The target is 1-pyrroline-5-carboxylate dehydrogenase from Gammaproteobacteria.

Target sequence: MIKQIFSVDLYIRIYANKYIIRDITNPAAPEQTFESPDAFTTERLLVGRFSVGESVLKNAIKVFCSKKWLTPSPRVLIQPMDMTEGGLSEVEDRLFRELALGAGARKVVIWVGKELSVIEAQEKLDTKG

Starting minibinder sequence: SIEAAKKRFKEFMKAFKETYKEALKEAAGDPRAEAYTKRFYKRQGDDGLDLYEKYMKKLKAAQ

Predicted complex (target, then binder):
Amino acid sequence: MIKQIFSVDLYIRIYANKYIIRDITNPAAPEQTFESPDAFTTERLLVGRFSVGESVLKNAIKVFCSKKWLTPSPRVLIQPMDMTEGGLSEVEDRLFRELALGAGARKVVIWVGKELSVIEAQEKLDTKG
Amino acid sequence: SIEAAKKRFKEFMKAFKETYKEALKEAAGDPRAEAYTKRFYKRQGDDGLDLYEKYMKKLKAAQ
Repeated sequence: MIKQIFSVDLYIRIYANKYIIRDITNPAAPEQTFESPDAFTTERLLVGRFSVGESVLKNAIKVFCSKKWLTPSPRVLIQPMDMTEGGLSEVEDRLFRELALGAGARKVVIWVGKELSVIEAQEKLDTKG
Repeated sequence: SIEAAKKRFKEFMKAFKETYKEALKEAAGDPRAEAYTKRFYKRQGDDGLDLYEKYMKKLKAAQ
């Protein structure tokens, strides 16, 4: 049976120089790791080289969204997994939002904390507009 | 053509509805998963129809 949806919800964990992305629309699907060939993490910023991080993320998101007719841009939950001690500053929050929007998302929710289960990620993405 | 697009969208929506029914079955017994599934597919259907209507307006304007 061919699964047919218009777009996906994605849970994106950001590590140094890589993204781990899970399609939380389909809980059975395995997460995928996307390593950046050029470093985007700098000494003080998880995504310090913004254009590099954005390009890698854009290509990674396409893996989940290509090949569909009438496809809205995805909703994404972004979780930085490093350099978050003390919480995100307003500048960092803005940076991650701009990163996700530039990479193709239509809605962005930022989460800092423990890694979420699929159900927790789904709920987090719904509770914040 | 307009007729081809209408047929494609009908078939798309049929497959979409079948996908929803299967997703709801997989979520059965888990109220949190059921709630997300219902919200997700409602939103998807509304967004898909909106995009289809915009697409059809562009096709008609190009005739």

Every structure and binding outcome here is a prediction from a modelled interface, not a measurement.

Determine whether the E18D/R32M mutant retains, exceeds or falls short of the predicted binding of the starting binder, the initial reference.

Result: It falls far short, with no reliable placement on the target. Binder Arg32, on helix 2, lies against target Ile119 and forms a salt bridge with Glu123, which neutral methionine cannot keep. That probably matters more than shortening Glu18, which only grazes target Met1.

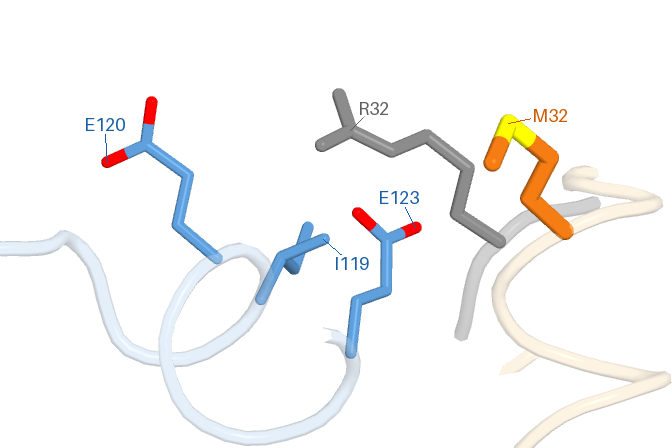
R32M overlaid on the reference pose, with the old side chain gray, the new one orange, and target Ile119, Glu120 and Glu123 blue. In every panel, a dashed line is a polar contact in that particular model; only those that persist from model to model count as bonds in the text.

Does A33E/Q44R/M56I compromise predicted binding relative to the reference?

Result: Yes, severely. Binder Gln44 hydrogen-bonds to the target backbone at Phe6 and Ser7, while Ala33 and Met56 make no lasting contact. The mutant yields no dependable complex, so the loss cannot be assigned to one mutation.

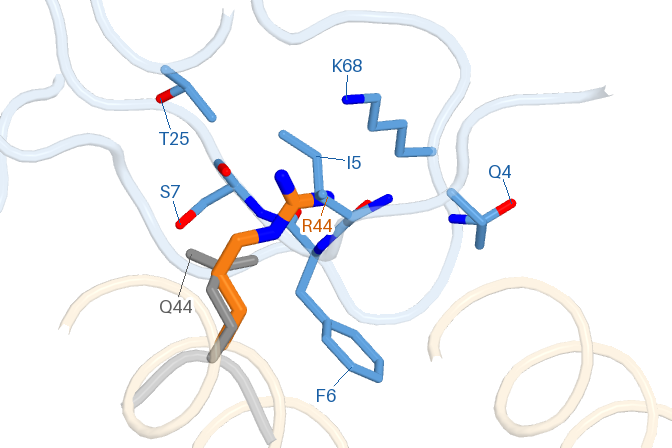
Q44R overlaid on the reference pose, near target Phe6, Ser7 and Thr25.

Tell me if F9D/Y41Q compromises modelled binding.

Result: Yes, badly. Binder Phe9, on helix 1, rests against target Trp69 and Leu70, and binder Tyr41 against target Ile5. Polar replacements presumably suit these hydrophobic partners poorly, especially aspartate, whose charge is costly to bury.

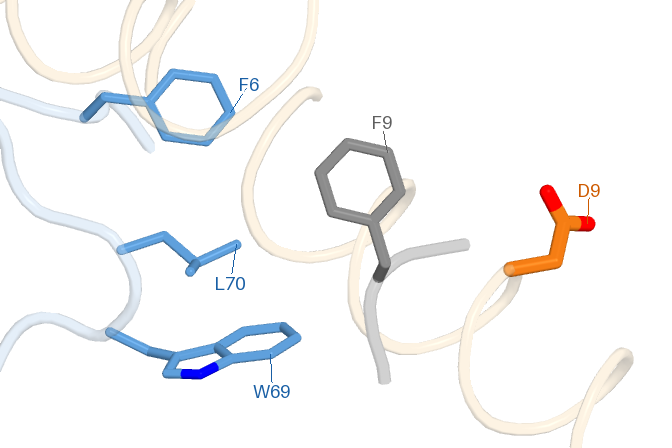
F9D overlaid on the reference pose, near target Phe6, Trp69 and Leu70.

Would E18G/Q44W/D47L be a step backward for this binder?

Result: Yes, predicted binding worsens greatly. Leucine cannot keep the salt bridge from binder Asp47 to target Arg106. Tryptophan may also crowd the target loop at Phe6 and Ser7, and glycine may loosen helix 1.

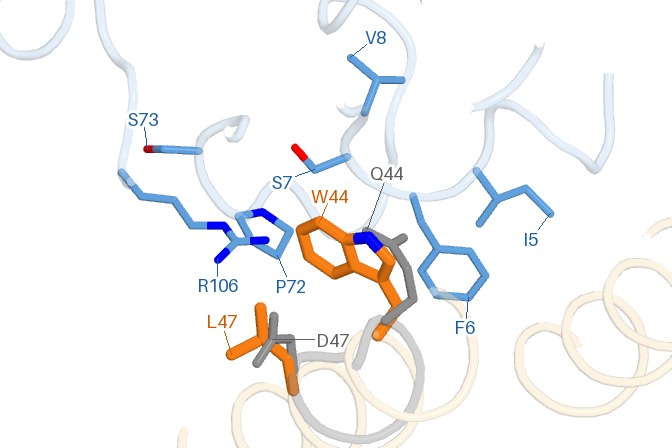
Q44W and D47L, with target Phe6, Ser7, Pro72 and Arg106.

Determine whether R8E/Y36F retains, exceeds or falls short of the reference's computed binding.

Result: It falls far short. Binder Tyr36 hydrogen-bonds to target Asp9, and phenylalanine lacks the necessary hydroxyl. Binder Arg8 also lies against target Trp69, whose ring generally suits a cation better than glutamate. Either change could be responsible.

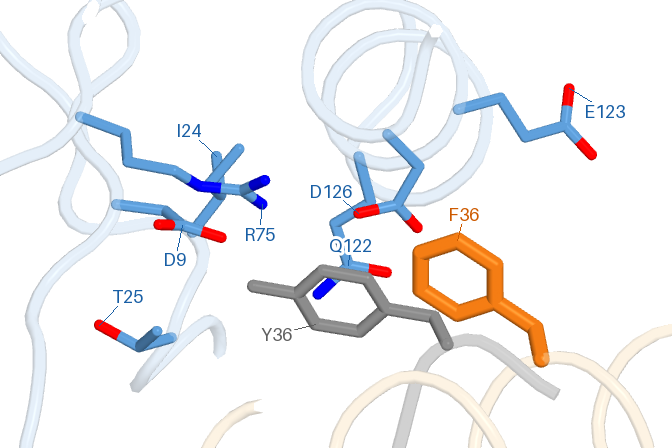
Y36F, with target Asp9, Thr25 and Gln122.

Does F12L/Q44L/L51Y compromise predicted binding?

Result: Yes, heavily. Leucine cannot reproduce the side-chain hydrogen bonds of binder Gln44. The mutant also trades away the Phe12 ring, which touches target Gln4, Phe6 and Trp69, and enlarges Leu51 beside target Leu70 and Pro72, so the fit may suffer in several places.

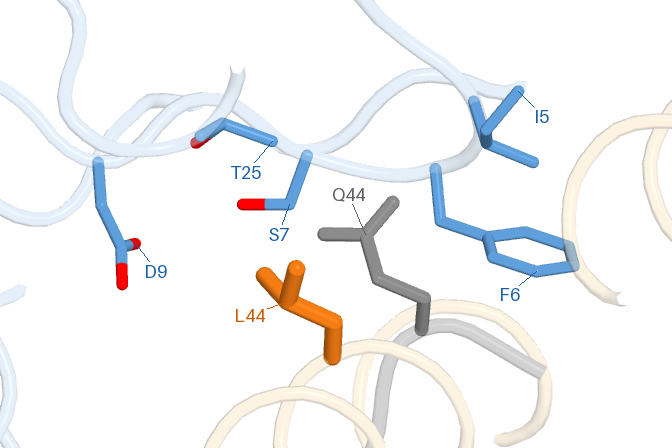
Q44L, with target Ile5, Phe6 and Ser7.

Tell me if F9N/L51S compromises expected binding.

Result: Yes, by a wide margin. Binder Phe9 and Leu51 meet target Leu70 from different helices. Making both smaller and polar probably strips the hydrophobic cover from that loop.

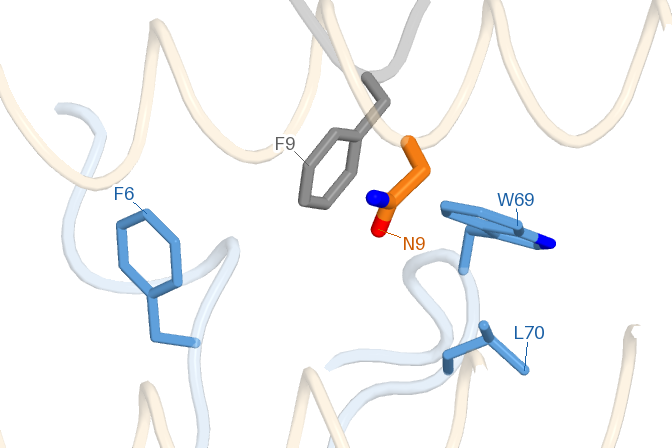
F9N, with target Phe6, Trp69 and Leu70.

Would F40L/Q44R be a step backward?

Result: No, it is a predicted step forward, and this mutant becomes the reference. Binder Phe40 touches target Ile5, Asp9 and Thr25, whereas Leu40 keeps only Thr25. Arg44 retains contact with target Phe6 and a hydrogen bond to the Ser7 backbone. Elsewhere, binder Phe12, Thr19 and Tyr36 gain target Leu70, Phe6 and Thr25 respectively, while helix 1 sheds some contacts with target Gln4 and Phe6.

Q44R fares badly alongside A33E and M56I, so context evidently matters. Perhaps the smaller Leu40 makes room for arginine one helical turn away, though neither mutation is tested alone.

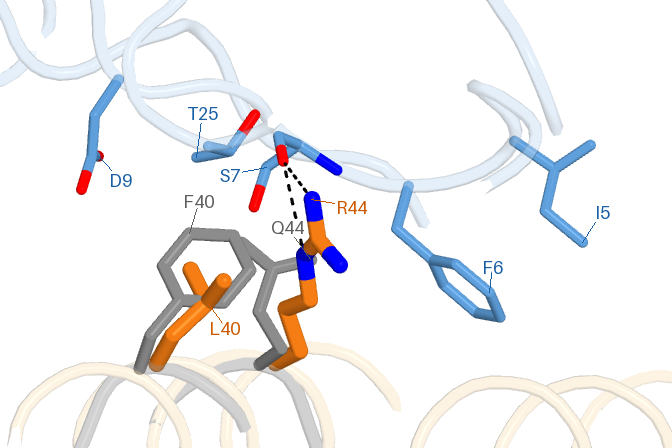
Q44R and F40L, with target Ile5, Phe6, Ser7, Asp9 and Thr25.

Determine whether F16L/L40A retains, exceeds or falls short of the new reference's predicted binding.

Result: It falls short. Binder Leu16 keeps target Phe6 and adds Ile5, while Ala40 touches target Phe6 in place of Thr25. Despite some new contacts, binder Arg44 loses its bond to the target's Ser7 backbone, and Phe12 leaves target Phe6 and Leu70. Alanine may be too small to hold the previous arrangement.

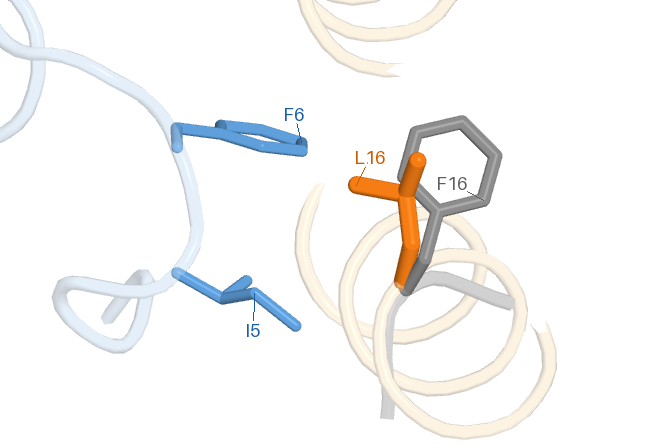
F16L, with target Ile5 and Phe6.

Does R32K/L40S/G48I compromise modelled binding?

Result: Yes, sharply. Lysine keeps the charge of binder Arg32 but has less reach toward target Glu123, and serine offers target Thr25 less surface than Leu40 does. Binder Gly48 just brushes target Leu70, so isoleucine might crowd that spot. No trustworthy complex emerges to separate these possibilities.

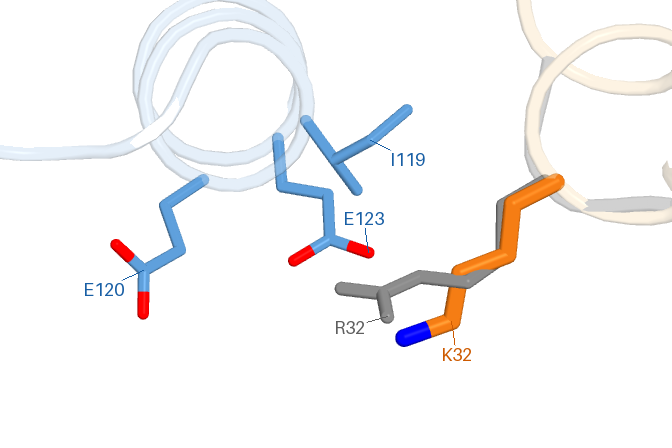
R32K, with target Ile119, Glu120 and Glu123.

Tell me if F12M/A33K/R44Q compromises predicted binding.

Result: Yes, greatly. Binder Met12 keeps target Phe6 and Leu70 and adds Gln4 and Trp69, Gln44 recovers its original hydrogen bonds, and Lys33 makes no stable contact. These contacts do not explain the drop. A possible cause lies elsewhere: binder Tyr36 loses its hydrogen bond to target Asp9 and its contact with Thr25.

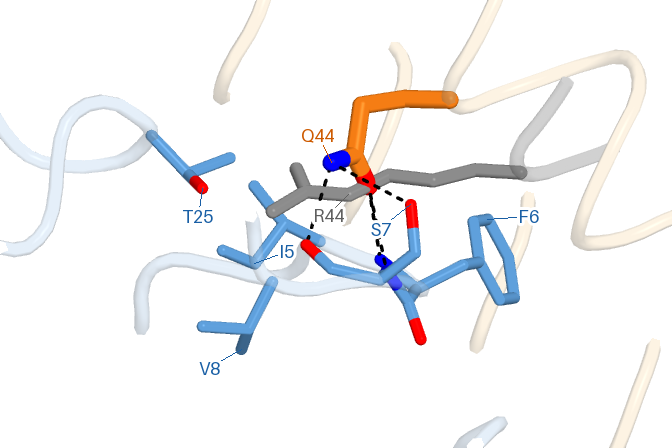
R44Q, with target Ile5, Phe6 and Ser7.

Would F16L/T19S/Y55K be a step backward?

Result: No, modelled binding improves, and this mutant becomes the reference. Binder Leu16 and Ser19 still touch target Phe6, and Lys55 still lies against target Trp69, where its charge could suit the aromatic ring. Binder Ala5 gains target Trp69 and Leu51 gains Pro72, while binder Phe9, Tyr36 and Tyr52 lose target Trp69, Thr25 and Leu70 respectively.

The helices may settle better with less bulk at these positions. F16L also appears in a losing mutant, and no single mutation can take the credit.

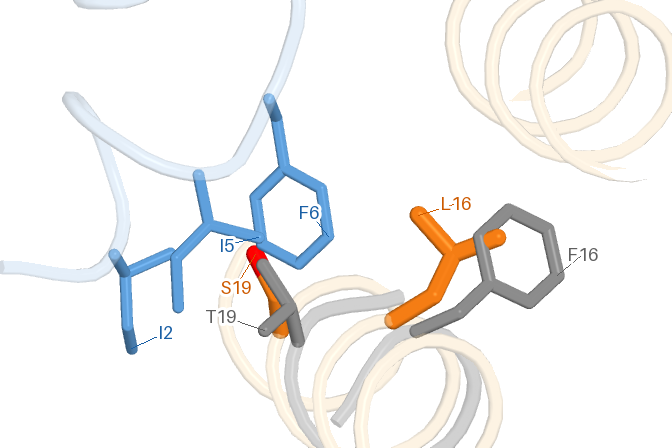
T19S and F16L, with target Ile2, Ile5 and Phe6.

Determine whether R39F/D47Q retains, exceeds or falls short of this reference's computed binding.

Result: It falls far short. Binder Arg39 pairs with target Asp126, and binder Asp47 with target Arg106. Neutral replacements rule out both salt bridges, which probably help align helix 2.

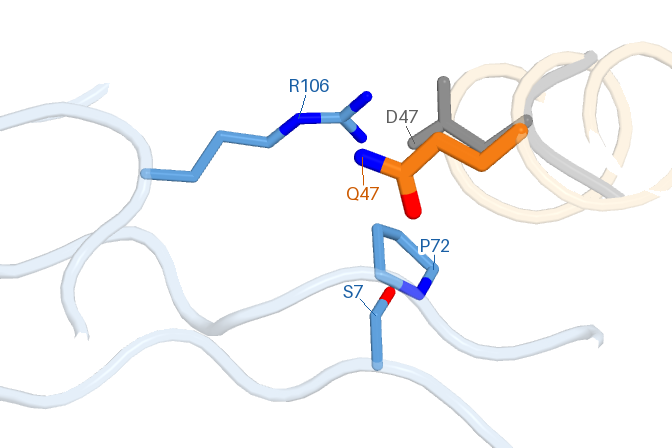
D47Q overlaid on the reference pose, near target Ser7, Pro72 and Arg106.

Does L40K/R44F compromise predicted binding?

Result: Yes, severely. In this reference, binder Arg44 hydrogen-bonds to target Thr25 and the Ser7 backbone, which a phenylalanine side chain cannot do. Lysine may add to the cost by putting a charge where Leu40 presses against target Thr25.

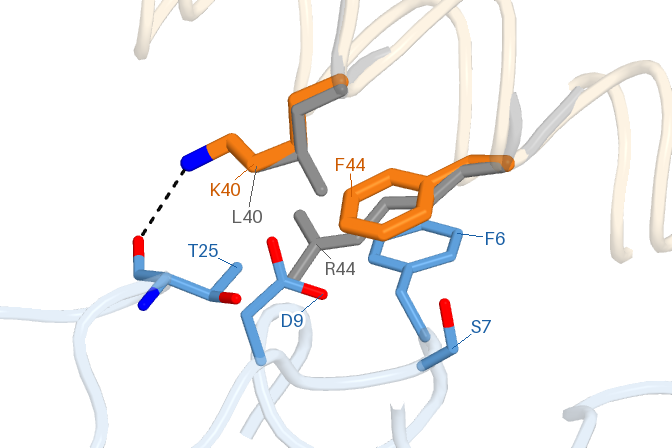
R44F and L40K, with target Phe6, Ser7, Asp9 and Thr25.

Tell me if Y36V/L40N compromises expected binding.

Result: Yes, badly. Valine lacks the hydroxyl that binder Tyr36 offers target Asp9, and probably the reach to target Gln122. Asparagine resembles Leu40 in size but is polar, and may sit less well against target Thr25.

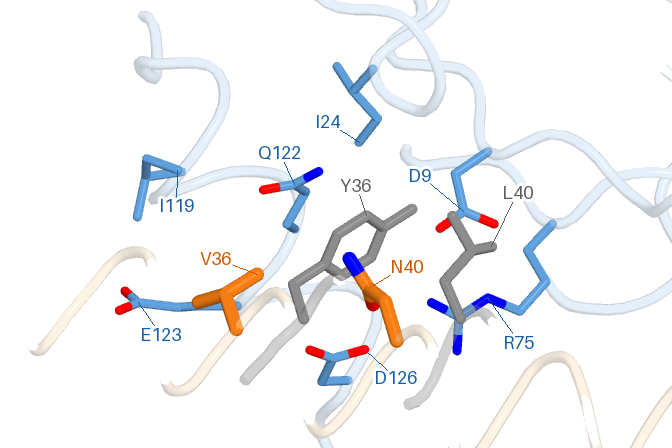
Y36V and L40N, with target Asp9, Ile24 and Gln122.

Would R39E/D47T/Y52G be a step backward?

Result: Yes, predicted binding is far weaker. Binder Glu39 would face a like charge at target Asp126, and Thr47 cannot form a salt bridge with target Arg106. Glycine removes the Tyr52 ring from target Trp69 and may destabilize helix 2.

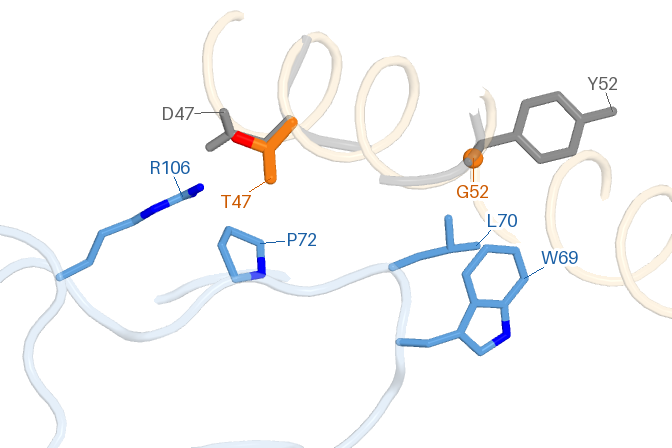
D47T and Y52G overlaid on the reference pose, near target Trp69, Leu70, Pro72 and Arg106.

Determine whether L16F/Y36R retains, exceeds or falls short of the reference's predicted binding.

Result: It falls far short. Earlier references accommodate binder Phe16 beside target Phe6, so Y36R is the likelier cause. Arginine could in principle pair with target Asp9, which suggests that the shape of tyrosine matters as well as its hydrogen bond.

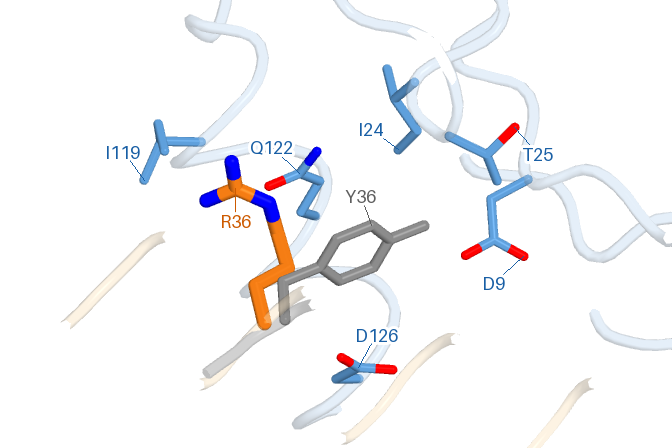
Y36R overlaid on the reference pose, near target Asp9, Gln122 and Asp126.

The best design carries F40L and Q44R together with F16L, T19S and Y55K. It is predicted to bind far better than the starting binder, and its interface is modelled with confidence.

Final sequence: SIEAAKKRFKEFMKALKESYKEALKEAAGDPRAEAYTKRLYKRRGDDGLDLYEKKMKKLKAAQ

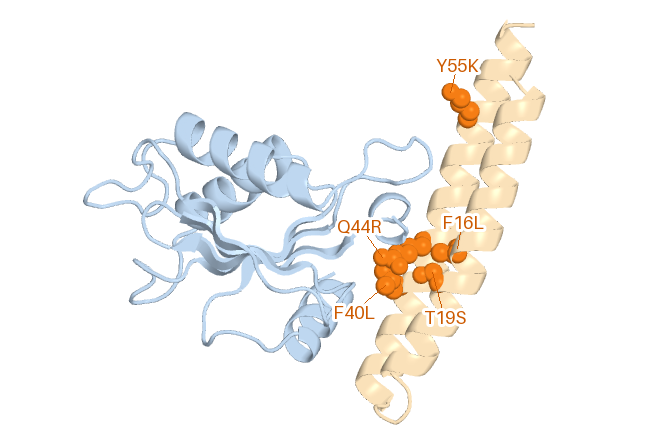
The final complex, with the target pale blue, the binder pale orange and the mutated side chains as orange spheres.

The predictions favor a binder that covers two hydrophobic patches. Binder Phe12, Leu16 and Ser19 gather around target Phe6, while binder Ala5, Phe9, Phe12, Leu51, Tyr52 and Lys55 line the target loop from Trp69 to Pro72. Positions 9 and 51 appear to need hydrophobic side chains, whereas 16 and 55 need not be aromatic.

Along helix 2, they favor matched polar groups: binder Arg32 with target Glu123, Arg39 with Asp126, Arg43 with Asp9 and Asp126, and Asp47 with Arg106. They also favor tyrosine at 36 to hydrogen-bond to target Asp9, and leucine at 40 paired with arginine at 44 beside target Thr25 and Ser7.

Because the mutations come in groups, each preference is an inference. On that basis, the changes to avoid are neutralizing or reversing the salt bridges, replacing Tyr36, making position 9 or 51 polar, putting a tiny or polar residue at 40, and putting a hydrophobic one at 44.